User: How can a nanobody cover a site where oily side chains lie beside charged and polar ones? My target is a DUF465 domain-containing protein from Nitrososphaerota.

Target: MADLPKNFPEYLIMYKTLNNKIHELKEKENDMEDKKIIEENQLKIKTYQMEINRIKALFPEKFFDEKF

Starting nanobody: DVQLVESGGGLVQPGGSLRLSCAASGFSISEYLLGWFRQAPGKEREFIGAISRTGRRTWYAYSEKGRFTISRDNSKNTLYLQMNSLRPEDTAVYYCAAFLFDSDGNDLTQYWGQGTLVTVSS

Structure prediction before any mutation:
């Protein structure tokens, strides 16, 4: 239960990639574009966050905390 | 230049022991999560175990529990893998790796060694 997942290096890469995608989408939101594009981007952000949370759940509690 | 170099591989009989070393140069291992992996011919790379940045935690693949011990020596900038009770199915190229990442997930650095061959055969 407190073990690292067998493919943890690949999960670290996915974790970084998903966080970068979220940051890119949030930067676009600051462009003052409105309406349906913003709603679509928010949906993507939520989807990426769900996958990030799934990845984090494969790792020991507080594994991604700098104090760990 | 950043480099990880494994050593200590070779031919050993079943039931034997080997100690692998992974020497780092160009960076300090003290800030890195360190791990051992192996890849047998025709198989995917397999996680063996890891040791935390702080040294307070070790993790081992279930199949290797009790036979392998990971340690680190920061004064020698080196990671070790002690392998006991070796079996033919432990035959593989063994790799060390170092990982540095922040809690926000915005940065991930990984370095890999070139590997050292371990052959377990009578």
């Amino acid at each position: 239960m407190a073990d690292l997942p067998k493919n943890f290096p690949e999960y670290l890469i996915m974790y970084k990639t998903l966080n970068n995608k979220i940051h890119e989408l949030k930067e676009k939101e600051n462009d003052m574009e409105d309406k349906k594009i913003i709603e679509e981007n928010q949906l993507k952000i939520k989807t990426y966050q769900m996958e990030i949370n799934r990845i984090k759940a494969l790792f020991p509690e507080k594994f991604f905390d700098e104090k760990f | 230049d950043v480099q990880l170099v494994e050593s200590g591989g070779g031919l050993v009989q079943p039931g034997g022991s080997l100690r692998l070393s992974c020497a780092a140069s160009g960076f300090s291992i003290s800030e890195y999560l360190l791990g051992w992996f192996r890849q047998a011919p025709g198989k995917e790379r397999e996680f063996i175990g890891a040791i935390s940045r702080t040294g307070r935690r070790t993790w081992y693949a279930y199949s290797e529990k009790g036979r392998f011990t990971i340690s680190r020596d920061n004064s020698k900038n080196t990671l070790y893998l002690q392998m006991n009770s070796l079996r033919p199915e432990d035959t593989a190229v063994y790799y060390c790796a170092a990982f540095l990442f922040d809690s926000d997930g915005n940065d991930l650095t990984q370095y890999w060694g070139q590997g050292t061959l371990v052959t377990v055969s009578s």

Reply: It has to shield the oily surface from water without stranding polar groups. All structures and binding changes here are computed, with no measurement to confirm them. Numbering runs sequentially along each chain, without an antibody scheme.

User: My first candidate combines the binder mutations W59L, D104A and D107G. W59 in CDR2 touches target D3, L4, P60, F63 and F68 and hydrogen-bonds to A2's backbone. In CDR3, D104 grazes target Y15 and N19, and D107 grazes target K16. Worth it?

Reply: Probably not; binding is predicted to fall sharply, and no reliable pose emerges. Losing tryptophan's broad ring is a plausible cause, but the mutations can't be judged separately.

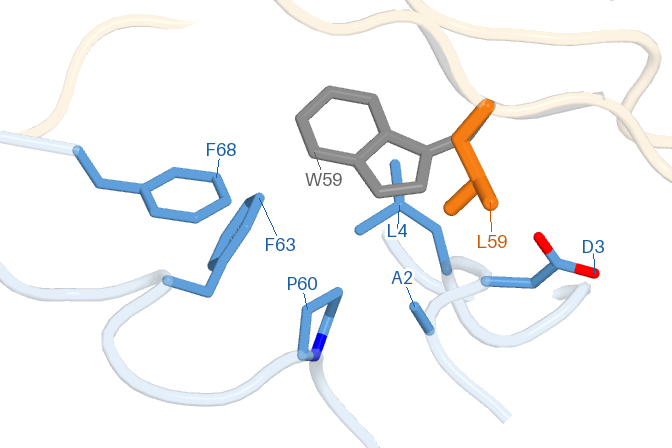
W59L laid onto the earlier pose, with the old side chain gray, the new one orange, and target residues including L4, P60 and F63 blue. Only one of the repeated predictions is pictured each time, with dashes for its possible hydrogen bonds; the text counts only contacts that most of the models share.

User: F99 in CDR3 rests against target F8, P9 and L12. Judge F99V: does binding drop?

Reply: No, it is predicted to hold steady. Valine only brushes target F8 and L12, but binder S52 and Q110 gain contact with target F68 and P9 respectively, perhaps compensating. The start remains the working design.

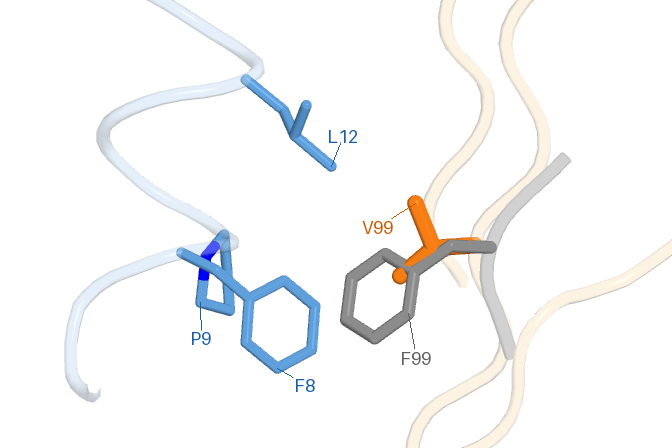
F99V beside target F8, P9 and L12.

User: F101 in CDR3 meets target L12, F63 and F64. Any binding penalty from F101V?

Reply: Yes, a large predicted penalty, with no dependable pose. Valine, short and branched near the backbone, may be unable to reach this hydrophobic patch.

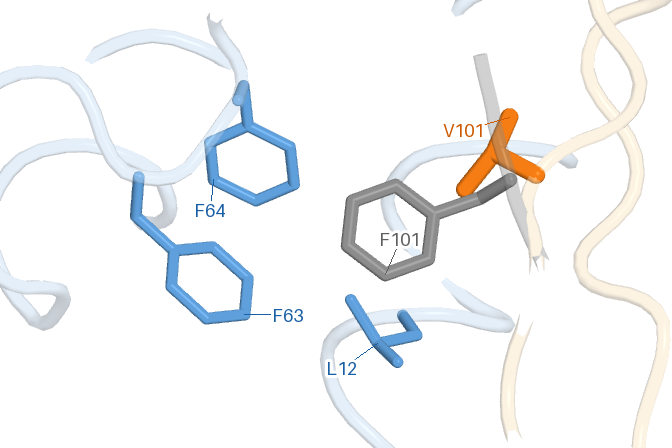
F101V laid onto the earlier pose, near target L12, F63 and F64.

User: L33 in CDR1 touches target F8 and F63. Is L33F better, worse or a tie?

Reply: Far worse, by prediction, and its pose is uncertain. A rigid ring may crowd the target's aromatics where leucine fits.

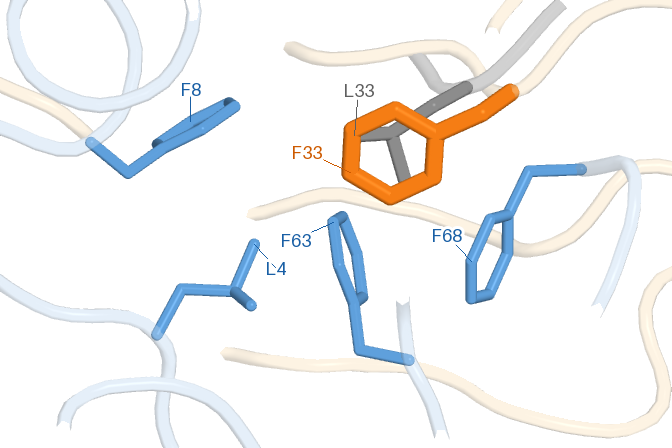
L33F among target L4, F8, F63 and F68.

User: N106 in CDR3 skims target K16 and N20. Would N106R lose grip?

Reply: No, its predicted grip tightens greatly, making it the working design. Arginine lies along target N19, N20 and H23, with a backbone hydrogen bond to N20. Its length probably lets it cover this polar stretch of helix. Other contacts shift too: binder F101 trades target F63 for Y15 and K16.

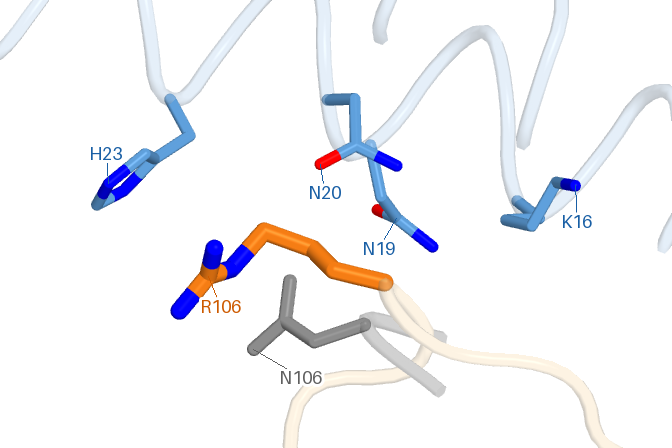
N106R with target K16, N19, N20 and H23.

User: Binder F101 now touches target L12, Y15, K16 and F64. Is F101W worth making?

Reply: Not for binding; no change is expected. Tryptophan keeps target L12 and F64 and exchanges Y15 and K16 for F63, apparently an even trade. The working design keeps F101.

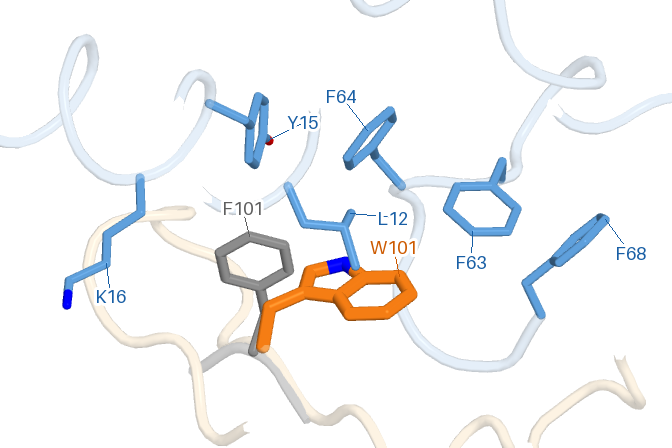
F101W near target L12, Y15, F63 and F64.

User: Binder R106 lies against target N19, N20 and H23. Does binding drop with R106D?

Reply: Yes, predicted binding drops steeply. Aspartate hardly reaches target K16 and N20, much like the original asparagine. That suggests reach matters here, though charge may contribute too.

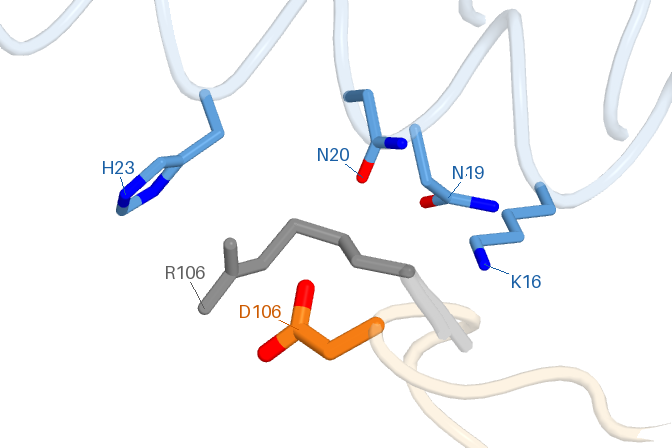
R106D beside target K16, N19, N20 and H23.

User: In CDR3, F101 contacts target L12, Y15, K16 and F64, G105's backbone hydrogen-bonds to target N19, and Q110 grazes target I13. Any penalty from combining F101Q, G105Y and Q110W?

Reply: None predicted, and no bonus either, so none is carried forward. Glutamine meets target F68 alone, tyrosine covers target K16, N19 and N20, and tryptophan spans target F8, P9, L12 and I13, hydrogen-bonding to P9's backbone. The added rings may offset the lost one.

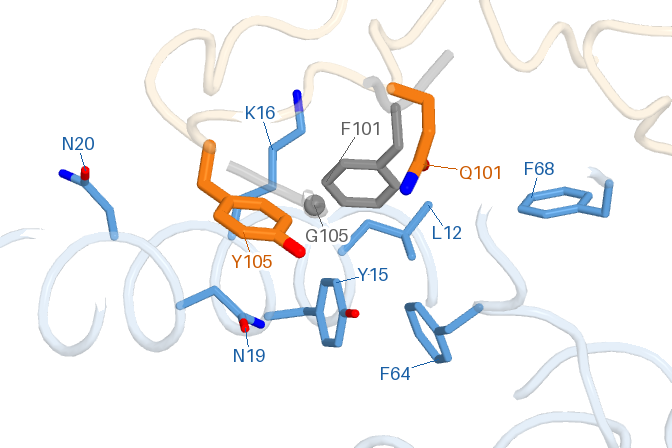
F101Q and G105Y with target K16, N19, N20, F64 and F68.

User: L108 in CDR3 nestles against target L12, I13 and K16. Tag L108Y: better, worse or tie?

Reply: Worse, in the prediction. Tyrosine touches the same residues, but binder F101 loses target L12 and K16, so the larger ring may disturb neighbouring packing.

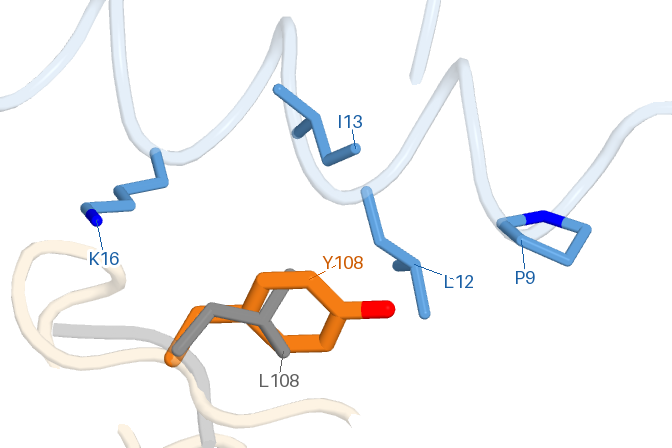
L108Y against target P9, L12, I13 and K16.

User: With binder F101 still on target L12, Y15, K16 and F64, would F101L loosen the grip?

Reply: No, the modelled grip tightens, and F101L joins N106R in the working design. Leucine touches target Y15, F64 and F68. It may suit this aromatic cluster by reaching farther than valine while fitting more easily than a ring.

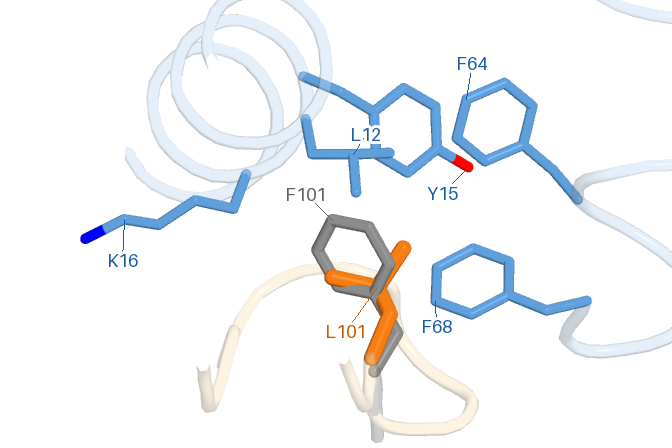
F101L among target L12, Y15, F64 and F68.

User: I'm considering L33I, W59M and L108D together. L33 touches target F8 and F68; W59 covers target D3, L4, P60 and F63; L108 meets target L12, I13 and K16. Worth it?

Reply: Probably not; a large fall in binding is predicted, and the pose shifts. Isoleucine meets target F8, F63 and F64, methionine meets target L4, F8, F59, P60 and F63, and aspartate merely skims target K16. A charge facing an oily patch is probably costly, but no mutation is isolated here.

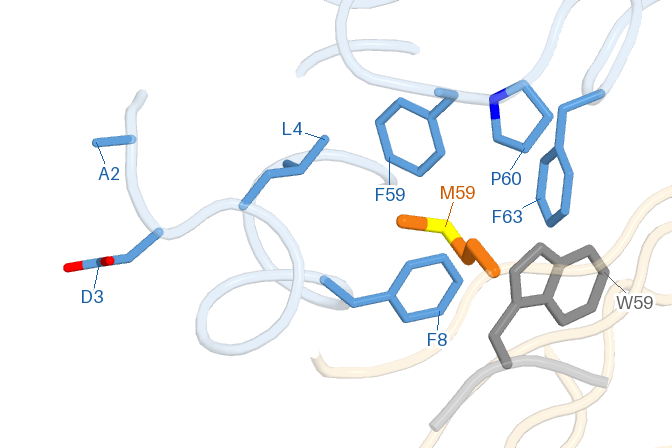
W59M with target L4, F8, F59, P60 and F63.

User: S52 in CDR2 just brushes target F68. Judge S52N: does binding fall?

Reply: No, computed binding holds steady. Asparagine's contact with target F68 is equally faint, which probably explains the tie. The working design is unchanged.

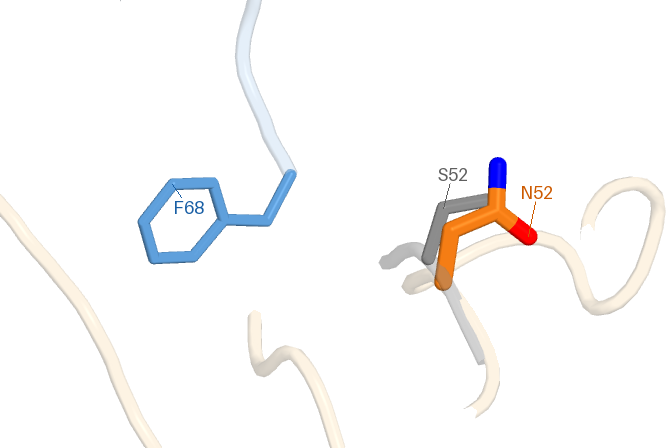
S52N beside target F68.

User: Binder Q110 scarcely reaches target I13. Does Q110I carry a penalty?

Reply: Neither a penalty nor a bonus is predicted. Isoleucine settles against target I13, but that hydrophobic contact seems insufficient alone, and the working design stands.

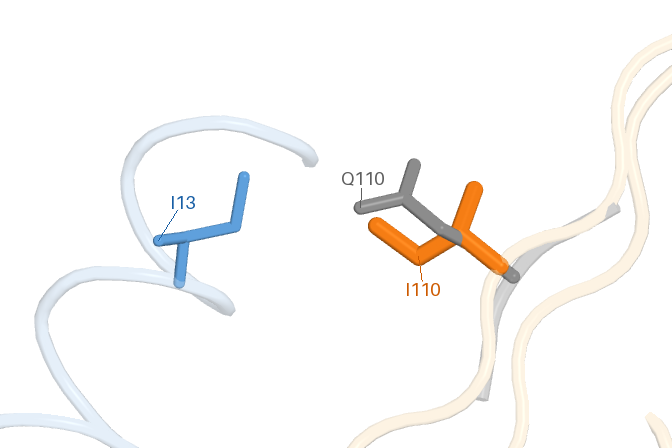
Q110I beside target I13.

User: Binder F99 sits on target F8, P9 and L12. Better, worse or tie for F99I?

Reply: A predicted tie, so F99 stays. Isoleucine retains only target F8, while contacts appear elsewhere, including binder L33 with target F63. As with valine, the ring looks dispensable.

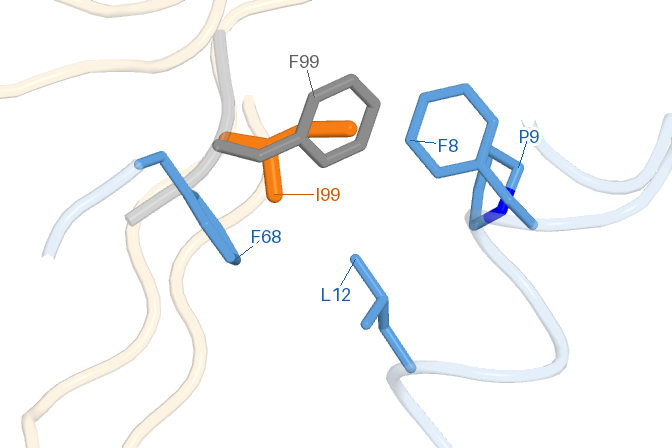
F99I with target F8, P9, L12 and F68.

User: Binder W59 covers target D3, L4, P60 and F63. If W59K were made, would it lose grip?

Reply: Yes, its grip is expected to loosen. Lysine keeps target D3 and L4 but loses P60 and F63. A slim, charged chain probably replaces the ring poorly, even beside an aspartate.

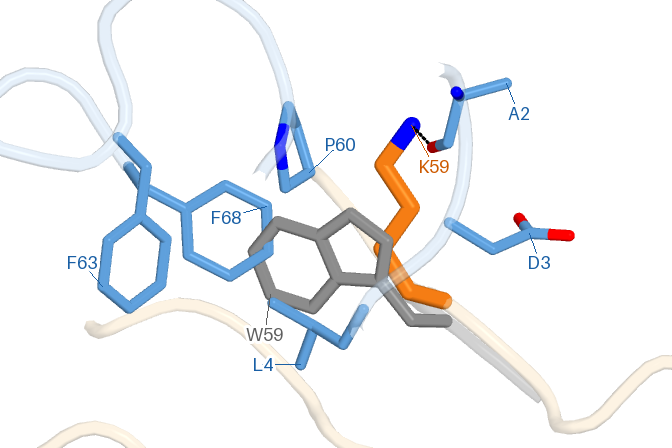
W59K near target D3, L4, P60 and F63.

User: Binder S52, D104 and Q110 lightly touch target F68, N19 and I13, respectively. Are S52N, D104S and Q110I worth combining?

Reply: Probably, yes. A gain in binding is predicted, and all three enter the working design. Isoleucine rests on target I13, while asparagine and serine remain peripheral. Binder R53 gains packing against target F68, and binder R57 loses its salt bridge to target E66. S52N and Q110I each tie alone, suggesting that D104S or the combination matters; the contacts don't settle why.

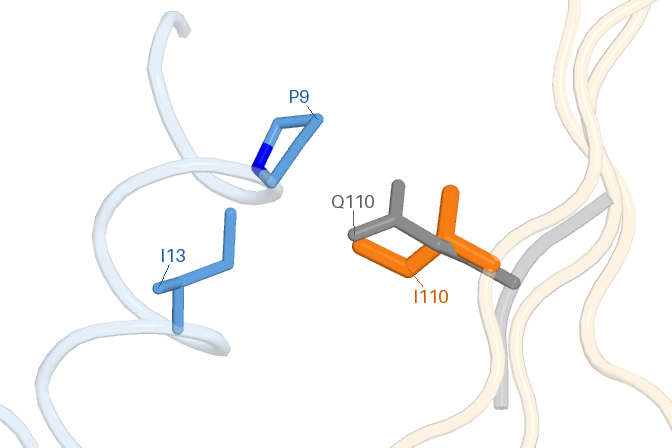
Q110I with target P9 and I13.

User: Binder W59 still spans target D3, L4, P60 and F63. Does binding drop with W59V?

Reply: Yes, it is predicted to drop. Valine reaches only target L4 and is probably too small to bridge this surface.

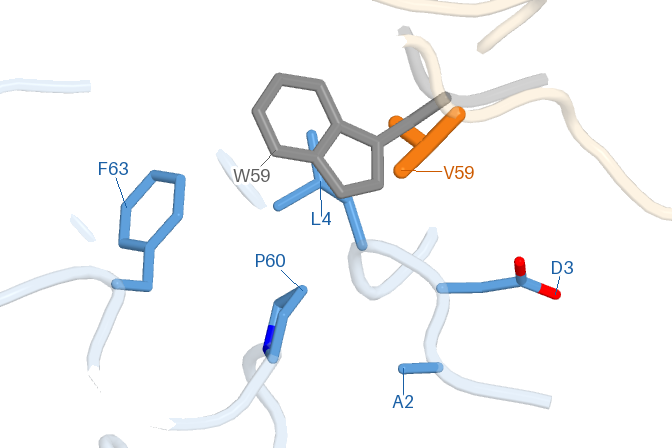
W59V near target D3, L4, P60 and F63.

User: Which candidate ranks best overall, and what does this target want?

Reply: The working design carrying S52N, F101L, D104S, N106R and Q110I ranks best. It is predicted to bind far better than the start, with a confidently modelled interface.

Final nanobody: DVQLVESGGGLVQPGGSLRLSCAASGFSISEYLLGWFRQAPGKEREFIGAINRTGRRTWYAYSEKGRFTISRDNSKNTLYLQMNSLRPEDTAVYYCAAFLLDSSGRDLTIYWGQGTLVTVSS

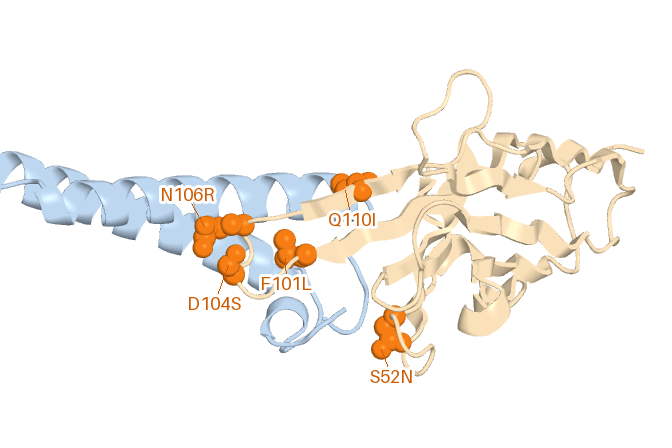
The whole final complex, with the target pale blue, the binder pale orange and side chains that differ from the start as orange spheres.

The predictions favor a hydrophobic core with a long polar side chain at its edge. In the binder, that means tryptophan at 59 across target L4, P60 and F63, leucine at 101 among target Y15, F64 and F68, and arginine at 106 along target N19, N20 and H23. Leucine also suits position 33, which surrounds target F8 together with framework F37 and F47, and position 108, against target L12 and I13. Binder position 99 tolerates smaller hydrophobic side chains, while N52, S104 and I110 are supported only as a set.

The predictions argue against lysine or valine at 59, valine at 101, aspartate or asparagine at 106, phenylalanine at 33 and tyrosine at 108.